# Reading a nanobody interface, one variant at a time

## The two chains and the site

The target is a bacterial protein with a core-binding (CB) domain, a helical module best known from recombinases that grip DNA. The binder is a nanobody.

Target: MSPTELERYHRLYELHLTNLTLQGKRPATIDAYSRAVRRISEFFDRSPDTLSTTDLKNFFASLISTHSWSTVKLDRSGLQFFYCHTLNY

Starting binder: DVQLVESGGGVVQPGGSLRLSCVASGYDIRDLSMGWYRQAPGKEREKVAHILVNGVQNYADSAKGRFTISRDESKNTVYLQMNSLRPEDTAAYYCRAADFPRFRLYWGQGTLVTVSS

A model of the two together, with the target as the first chain:
Amino acid sequence: MSPTELERYHRLYELHLTNLTLQGKRPATIDAYSRAVRRISEFFDRSPDTLSTTDLKNFFASLISTHSWSTVKLDRSGLQFFYCHTLNY
Amino acid sequence: DVQLVESGGGVVQPGGSLRLSCVASGYDIRDLSMGWYRQAPGKEREKVAHILVNGVQNYADSAKGRFTISRDESKNTVYLQMNSLRPEDTAAYYCRAADFPRFRLYWGQGTLVTVSS
């Protein structure tokens, strides 16, 4: 990840936290949904706004093989929240 | 601050092998996402491979099956084993450490790899 991309990722991550708080999410939900964004970004070494639908499918295929179904569901929900509310997708 | 020193670059014939090393100081590599990037003349710097804090390895398509990233935590060192080298692998290779929780990147000065007959 380049310095410019990392700075953009940092800003988007902080917006994600703000949007979670503004929608009244509980602390446990904020923690789980923020971890979802960190996990996918670190997995690809890329900001989540740069990921394609194919990238997301590949990420979840890997996650299913390495994590519990409850973790997979939380990561899916957290990423759906991020793309919908922070990136307006 | 993290300091990174790469070594192991050189001139090699096509089909040859090289092992790059990156010695980190100032931080434990177990707490960093470590990676190798390369930049050929006139091209943008591109990721070759990275290893996550949890030890998961990811490779660019151009590196899969030929390159292996690894780390030796006792030596605070990251390696790139490059096999079946091709002329298009000619580049400056950079070690990169990422502290994602703190949103910080650290770069080495690079080591030159030349693949020519």
């Amino acid at each position: 990840m380049s310095p410019t991309e990392l700075e953009r990722y940092h800003r988007l991550y902080e917006l994600h936290l703000t949007n979670l708080t503004l929608q009244g999410k509980r602390p446990a939900t904020i923690d789980a949904y923020s971890r979802a964004v960190r996990r996918i970004s670190e997995f690809f070494d890329r900001s989540p706004d740069t990921l394609s639908t194919t990238d997301l499918k590949n990420f979840f295929a890997s996650l299913i093989s390495t994590h519990s179904w409850s973790t997979v569901k939380l990561d899916r929900s957290g990423l759906q929240f991020f793309y919908c509310h922070t990136l307006n997708y | 601050d993290v300091q990174l020193v790469e070594s192991g670059g050189g001139v090699v014939q096509p089909g040859g092998s090289l092992r790059l090393s990156c010695v980190a100081s100032g931080y434990d590599i177990r707490d960093l996402s470590m990676g190798w990037y390369r930049q050929a003349p006139g091209k943008e710097r591109e990721k070759v491979a990275h290893i996550l804090v949890n030890g998961v390895q990811n490779y660019a398509d151009s590196a899969k099956g030929r390159f292996t990233i690894s780390r030796d935590e006792s030596k605070n060192t990251v390696y790139l084993q490059m096999n079946s080298l091709r002329p298009e692998d000619t580049a400056a290779y950079y070690c990169r450490a990422a502290d994602f929780p703190r949103f910080r990147l650290y770069w080495g000065q690079g080591t030159l790899v030349t693949v020519s007959s």

Residues are numbered straight along each chain, not by an antibody scheme. Everything said here about structure and binding rests on computed predictions; nothing has been measured.

The site combines helix residues of the target, such as L6, Y9, H10, Y13, R38, E42, F43 and F44, with loop residues M1, S2, D45 and H67. It offers greasy and aromatic surface, exposed backbone around E42 to F44, and acidic side chains at E42 and D45.

In the starting model, the binder's CDR2 lies along E42 to D45. Its CDR3 supplies F100 near M1, L6 and E42, F103 over L6, Y9, H10 and Y13, and L105 against P3 and L6. R96, also in CDR3, forms a salt bridge with D45. From the framework, Y37 hydrogen-bonds to D45 and the backbone of M1, and K47 to the backbone of F44.

Each variant below is compared with the running best, which at first is the starting design.

## The polar edge of CDR2 and the F103 pocket

What happens if the binder carries N58S and R96H together? In CDR2, the N58 side chain hydrogen-bonds to the backbone of target F43. In CDR3, R96 pairs its positive charge with D45.

Prediction: the variant falls far behind, so the running best is unchanged. The model gives no trustworthy placement for either new side chain. A likely reason is that serine is shorter than asparagine and histidine is a weaker positive partner than arginine, but the pair cannot be split.

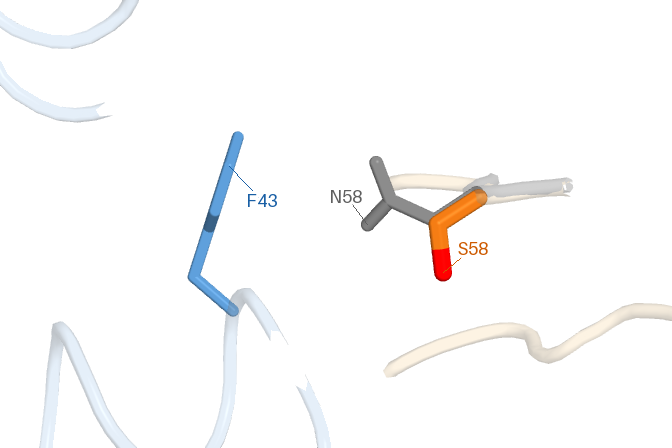
N58S in the binder, with the old side chain in gray, the new one in orange and target residue F43 in blue. Dashes in these pictures mark polar contacts in a single prediction; some don't hold up in repeat predictions, and the text doesn't count them.

Does N58 need to be polar? N58L tests this alone, replacing the side chain that bonds to the F43 backbone with a greasy one.

Prediction: affinity is expected to drop sharply, and N58 stays. No reliable pose shows where L58 goes. Leucine's side chain cannot hydrogen-bond, which probably contributes.

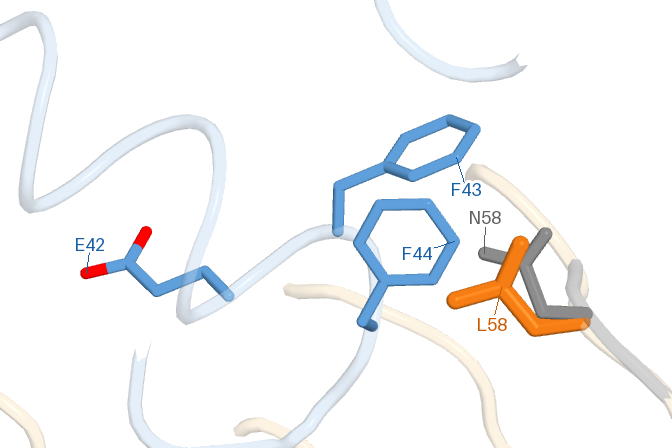
N58L in the binder, shown with target residues E42, F43 and F44.

How much does the ring of F103 matter? This CDR3 residue lies against target residues L6, Y9, H10 and Y13. The mutation F103P swaps it for a small, rigid residue.

Prediction: F103P comes out far behind the running best, which keeps F103. The new contacts cannot be read with confidence. Proline has no aromatic ring to cover this largely aromatic patch, and that loss is a plausible cause.

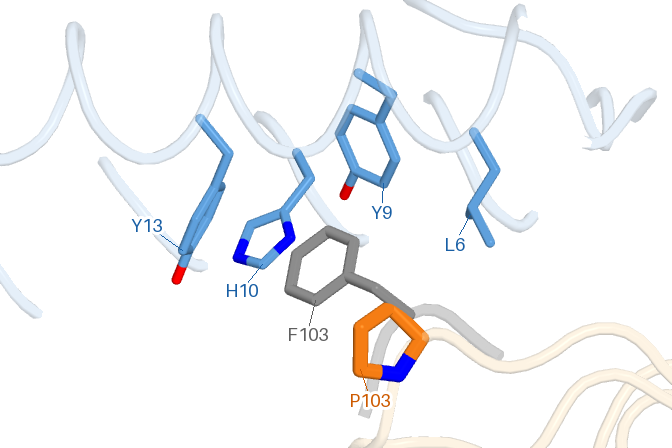
F103P in the binder, shown with target residues L6, Y9, H10 and Y13.

Could a bigger side chain in CDR2 cover more of the target? L52 rests on E42 and F43, and L52W puts a much bulkier aromatic there.

Prediction: a large loss of affinity is expected, so L52 remains. W52 has no dependable position in the model. Its size may simply be too great for the space, though the contacts cannot confirm that.

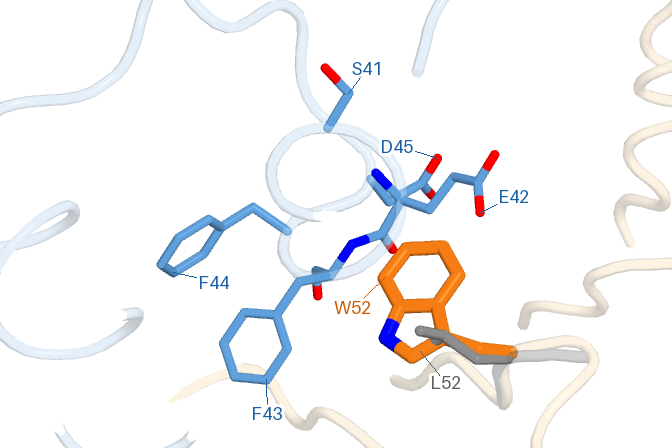
L52W in the binder, shown with target residues S41, E42, F43, F44 and D45.

Can a polar ring stand in for F103 if its neighbor turns greasy? The variant joins F103H to R104L. F103 covers L6, Y9, H10 and Y13, while R104 only grazes L6.

Prediction: the variant comes out behind, by a plain margin, and is not carried forward. Neither new residue is placed reliably. Histidine is smaller and more polar than phenylalanine, which may weaken the aromatic packing, but R104L changes at the same time.

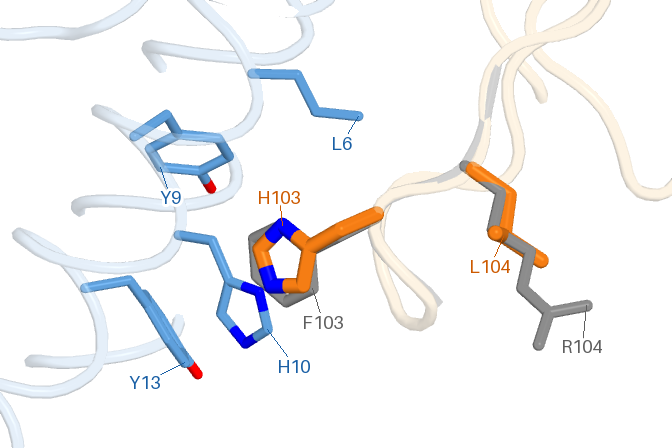
F103H and R104L in the binder, shown with target residues L6, Y9, H10 and Y13.

What if position 103 loses its ring but keeps some length? Here F103Q comes with R104K, again replacing the broad contact of F103 and the marginal touch of R104 on L6.

Prediction: this variant is expected to reduce affinity greatly, and the running best stands. The pose is too uncertain to list new contacts. Glutamine is polar and not aromatic, a probable handicap here; R104K keeps its positive charge, but its own effect is unknown.

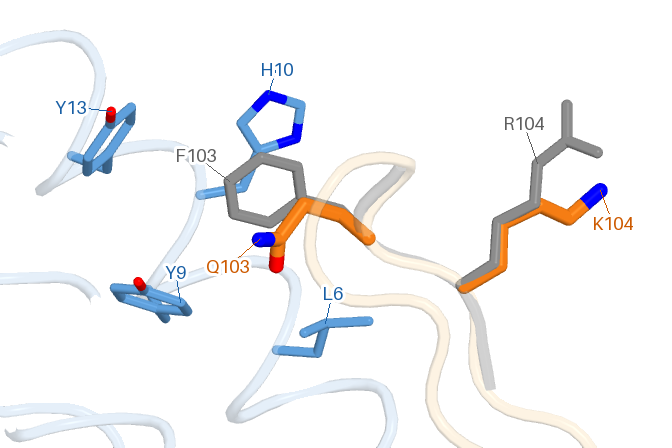
F103Q and R104K in the binder, shown with target residues L6, Y9, H10 and Y13.

## CDR2 against E42 and F43, with the tip of CDR3

Can CDR2 trade grease for polarity? The variant pairs L52H with P101R. L52 rests on E42 and F43; P101, in CDR3, has no steady contact with the target.

Prediction: affinity is expected to rise by a large margin, so H52 and R101 enter the running best. H52 still covers E42 and F43 and now hydrogen-bonds to their backbone. R101 lies against target R38 despite their like charges. Elsewhere, K47 exchanges its bond to the F44 backbone for a salt bridge with D45, V56 reaches F43, and the backbone of F100 bonds to Y9. In return, N58 loses its bond to F43 and F103 its contact with L6. The polar reach of histidine may help, but the two mutations are not separated.

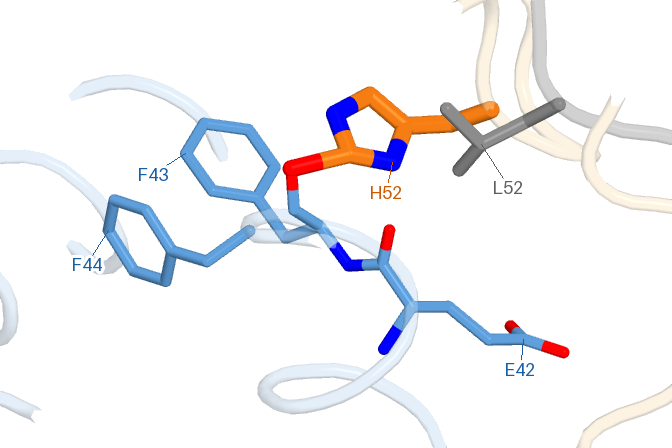
L52H in the binder, shown with target residues E42, F43 and F44.

Is H52 the best choice, or would an acid serve? H52D is combined with V56T. H52 both packs against E42 and F43 and bonds to their backbone; V56, also in CDR2, packs against F43.

Prediction: the variant comes out ahead, plainly though not hugely, and D52 and T56 are carried forward. D52 keeps the packing but gives up the hydrogen bonds of H52, and T56 still covers F43. N58 regains its bond to the F43 backbone, while F100 loses its packing on D45. That regained bond may offset the one lost at 52, but the contacts do not fully explain the gain.

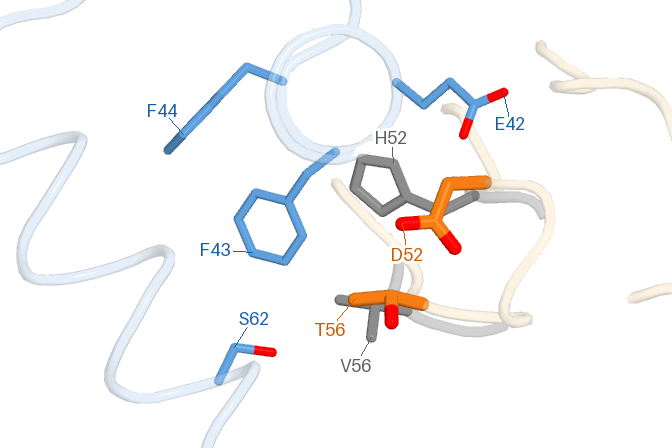
H52D and V56T in the binder, shown with target residues E42, F43, F44 and S62.

## The aromatic side chains of CDR3

Does histidine at 103 fare differently in this new background? F103H now comes with R104K. F103 covers Y9, H10 and Y13, and R104 still only grazes L6.

Prediction: the variant lands far behind, and F103 and R104 stay. This time the pose is readable: H103 covers the same three target residues and even adds a hydrogen bond to H10, while K104 does no more than R104 did. A smaller, more polar ring may pack less favorably than phenylalanine, at a cost that one added bond does not repay.

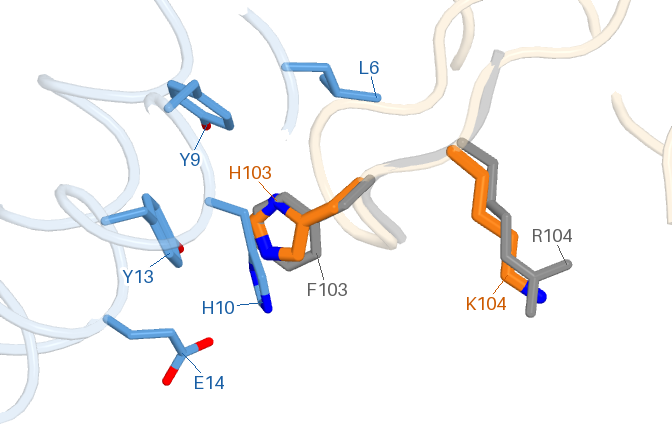
F103H and R104K in the binder, shown with target residues L6, Y9, H10, Y13 and E14.

Would a hydroxyl on F100 be useful? The variant carries F100Y and D28P. F100 packs against M1, Y9, R38, S41 and E42, and its backbone bonds to Y9. D28, in CDR1, has no steady target contact.

Prediction: affinity is expected to fall, by a plain margin, so neither mutation is kept. Y100 hydrogen-bonds to D45 and the M1 backbone and packs on M1, L6 and E42, but it leaves Y9, R38 and S41. K47 and H50 gain bonds to the backbone of F44 and E42, and F103 touches L6 again, while Y37 loses its bond to M1. The new polar contacts probably do not make up for the lost packing.

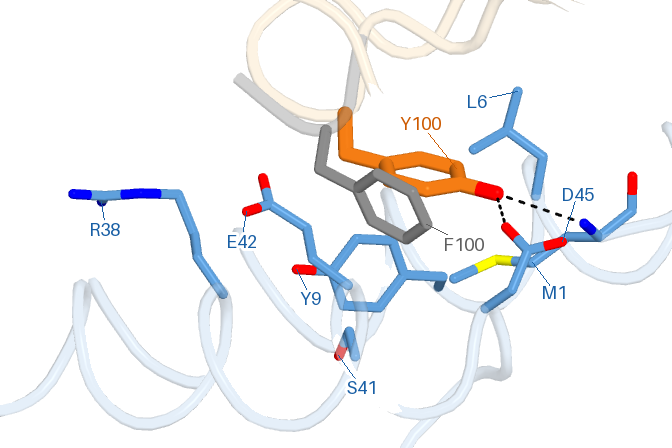
F100Y in the binder, shown with target residues M1, L6, Y9, R38, S41, E42 and D45.

What if F100 becomes charged while a neighbor gains a ring? F100E is joined by L105F. F100 has the broad contacts just described, and L105 packs on P3 and L6.

Prediction: the variant comes out far behind, and both original residues remain. No new contacts can be trusted. Glutamate brings a negative charge close to acidic E42 and gives up the ring, a likely penalty, but L105F may also contribute.

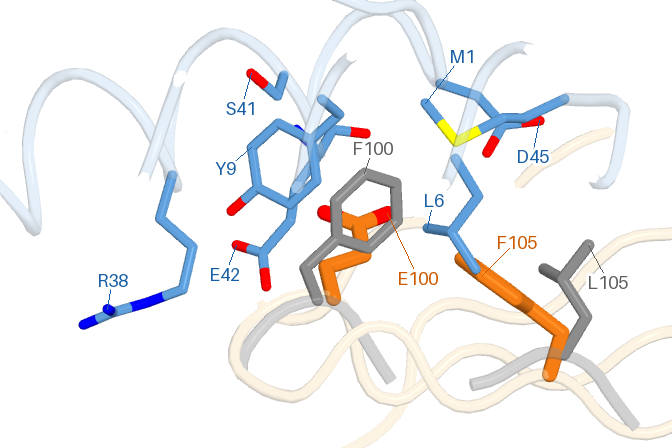
F100E and L105F in the binder, shown with target residues M1, L6, Y9, R38, S41, E42 and D45.

Was D28P responsible for the result of the earlier tyrosine variant? F100Y now stands alone, replacing the same packing on M1, Y9, R38, S41 and E42.

Prediction: F100Y by itself is expected to reduce affinity greatly, so F100 stays. Y100 again bonds to D45 and the M1 backbone, and packs on M1, L6, E42 and D45; F103 regains L6. Contact with Y9, R38 and S41 is again missing. The tyrosine is therefore enough to cause a loss, probably because its added polarity suits this spot less well than a plain ring.

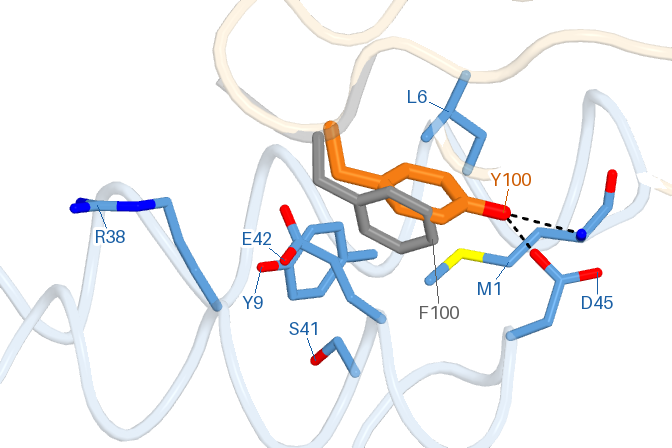
F100Y as a lone mutation in the binder, shown with target residues M1, L6, Y9, R38, S41, E42 and D45.

Can F100 be greasy without being aromatic? F100L is tested with H50E. H50, in CDR2, bonds to the F43 backbone and packs on F44 and D45; F100 keeps its wide reach over M1, Y9, R38, S41 and E42.

Prediction: a large drop in affinity is expected, and the running best is unchanged. The model does not place either residue convincingly. Leucine lacks the ring, and glutamate sets a negative charge near D45; either could hurt, and the variant does not say which does.

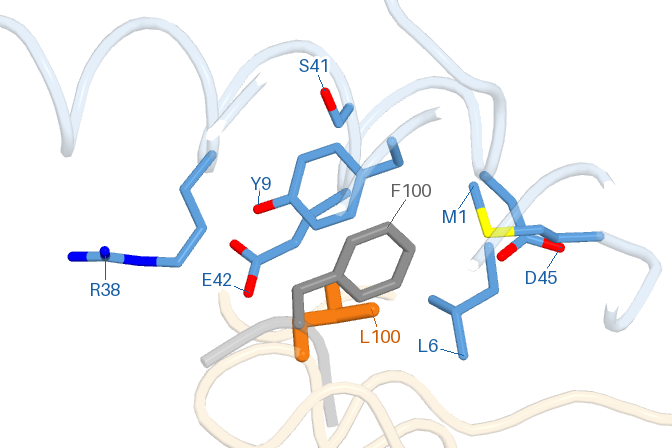
F100L in the binder, shown with target residues M1, L6, Y9, R38, S41, E42 and D45.

## CDR1 and the charges around D45

Can CDR1 do more? S33 only brushes E42 and D45, and S33T adds a methyl group to it.

Prediction: the variant comes out plainly ahead, and T33 joins the running best. T33 now packs on D45, and F100 does so too. The slightly larger side chain probably fills space that serine leaves open.

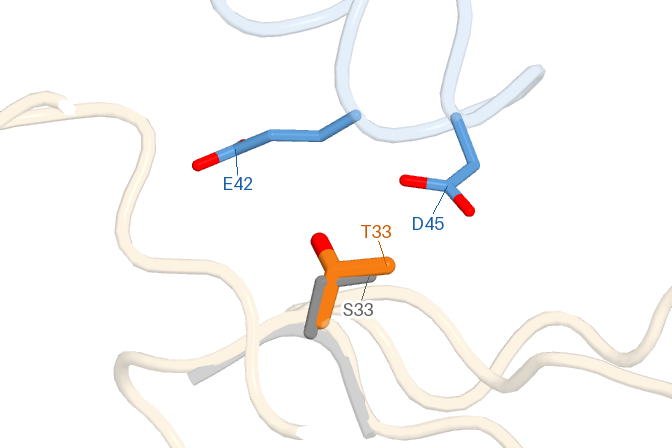
S33T in the binder, shown with target residues E42 and D45.

Would a longer acid suit position 52? D52E comes with R96H. D52 packs on F43, and R96 holds its salt bridge with D45.

Prediction: affinity is expected to fall steeply, so D52 and R96 are retained. Neither replacement has a reliable pose. Weakening the charge pairing with D45 is a reasonable suspicion, but D52E could share the blame.

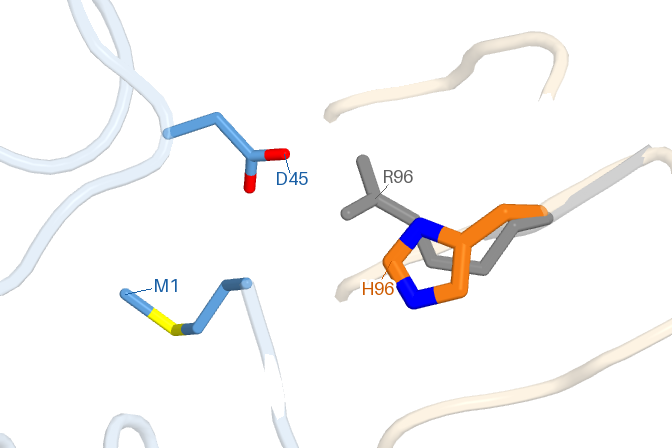
R96H in the binder, shown with target residues M1 and D45.

Can both large CDR3 rings be replaced by polar side chains? F100Q and F103K do this together. F100 packs on M1, Y9, R38, S41, E42 and D45; F103 covers Y9, H10 and Y13.

Prediction: the variant finishes far behind, and both phenylalanines stay. The new arrangement cannot be read with confidence. Losing two aromatic side chains from a packed surface is the likely problem, though their shares are unknown.

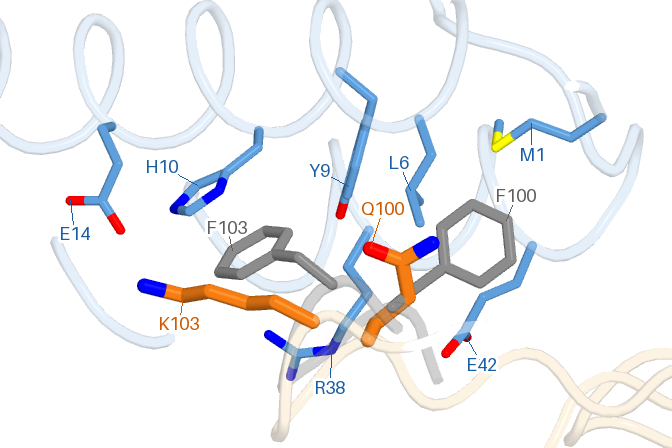
F100Q and F103K in the binder, shown with target residues M1, L6, Y9, H10, E14, R38 and E42.

R101 sits beside a like charge, so would an acid be better? R101D is paired with F100L. R101 packs on target R38, and F100 has the same wide contacts as before.

Prediction: affinity is expected to drop by a large margin, and R101 and F100 remain. D101 does form a salt bridge with R38, but it also comes close to the like charge of E42. L100 still packs on M1, S41 and E42, yet no longer on Y9, R38 or D45. The smaller side chain at 100 may cost more than the new charge pair returns.

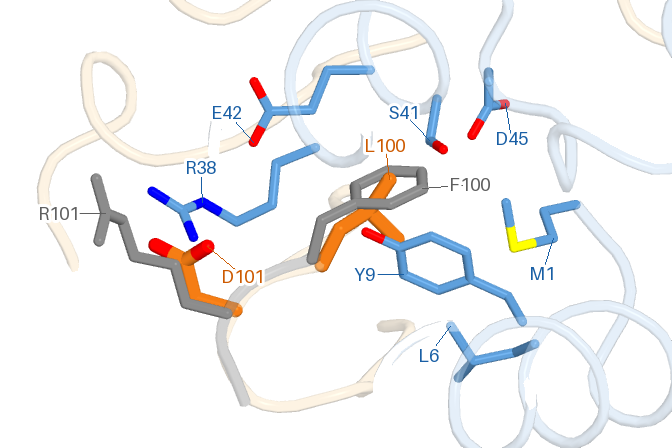
F100L and R101D in the binder, shown with target residues M1, L6, Y9, R38, S41, E42 and D45.

What if position 52 goes back to leucine? D52L is combined with R96H, altering the packing on F43 and the salt bridge with D45.

Prediction: the variant comes out far behind and is not adopted. Its pose is unresolved. Leucine was present at 52 in the starting design, so the weaker charge partner at 96 is a natural suspect, but the variant cannot prove it.

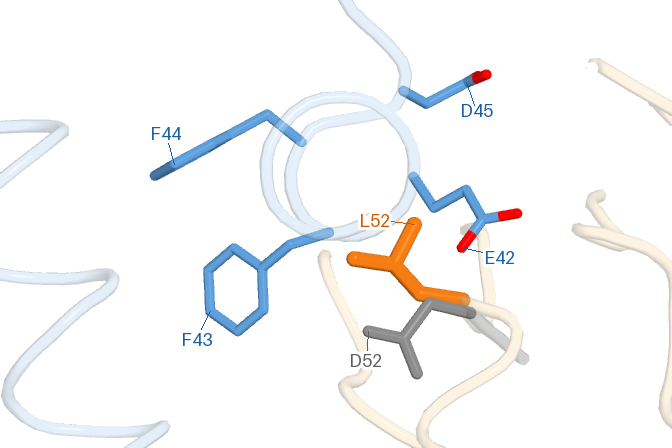
D52L in the binder, shown with target residues E42, F43, F44 and D45.

## The whole interface

The overall best is the running best after S33T. It differs from the start by S33T, L52D, V56T and P101R, and it is predicted to bind far better than the starting design.

Final binder: DVQLVESGGGVVQPGGSLRLSCVASGYDIRDLTMGWYRQAPGKEREKVAHIDVNGTQNYADSAKGRFTISRDESKNTVYLQMNSLRPEDTAAYYCRAADFRRFRLYWGQGTLVTVSS

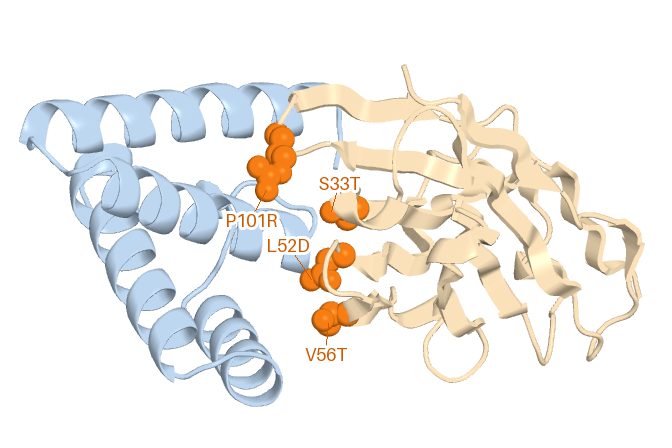
The whole final complex, with the target in pale blue, the binder in pale orange and the side chains that differ from the start as orange spheres.

## What this target wants from a binder

The predictions favor large, plain aromatic side chains at two CDR3 positions. At 100, phenylalanine spans M1, Y9, R38, S41, E42 and D45; tyrosine falls behind even alone, and variants with leucine, glutamate or glutamine do too. At 103, phenylalanine covers Y9, H10 and Y13. Proline alone loses there, as do the pairs containing histidine, glutamine or lysine. Extra hydrogen bonds do not rescue the tyrosine or histidine variants.

Around D45, the predictions favor positive charge from R96 and K47. Every variant with R96H falls far behind, though always with a second mutation, so its own cost is unproven. K47 is never varied. At 33, threonine beats serine in a clean, single comparison.

Along E42 to F44, CDR2 does best with modest, mostly polar side chains. N58 can bond to the F43 backbone, and leucine there loses on its own. Still, one improved variant lacks that bond, so it is not the whole story. At 52, tryptophan is a poor choice by itself, while histidine and then aspartate appear in improved pairs; their separate credit, like that of T56 and R101, remains open.

The advice, then, is to keep the rings at 100 and 103, keep a strong positive charge facing D45, and keep 58 polar. Avoid bulk at 52, and be wary of adding acids near E42 and D45: D52 is tolerated, but the variants with F100E, H50E and R101D all fall behind, each alongside another mutation.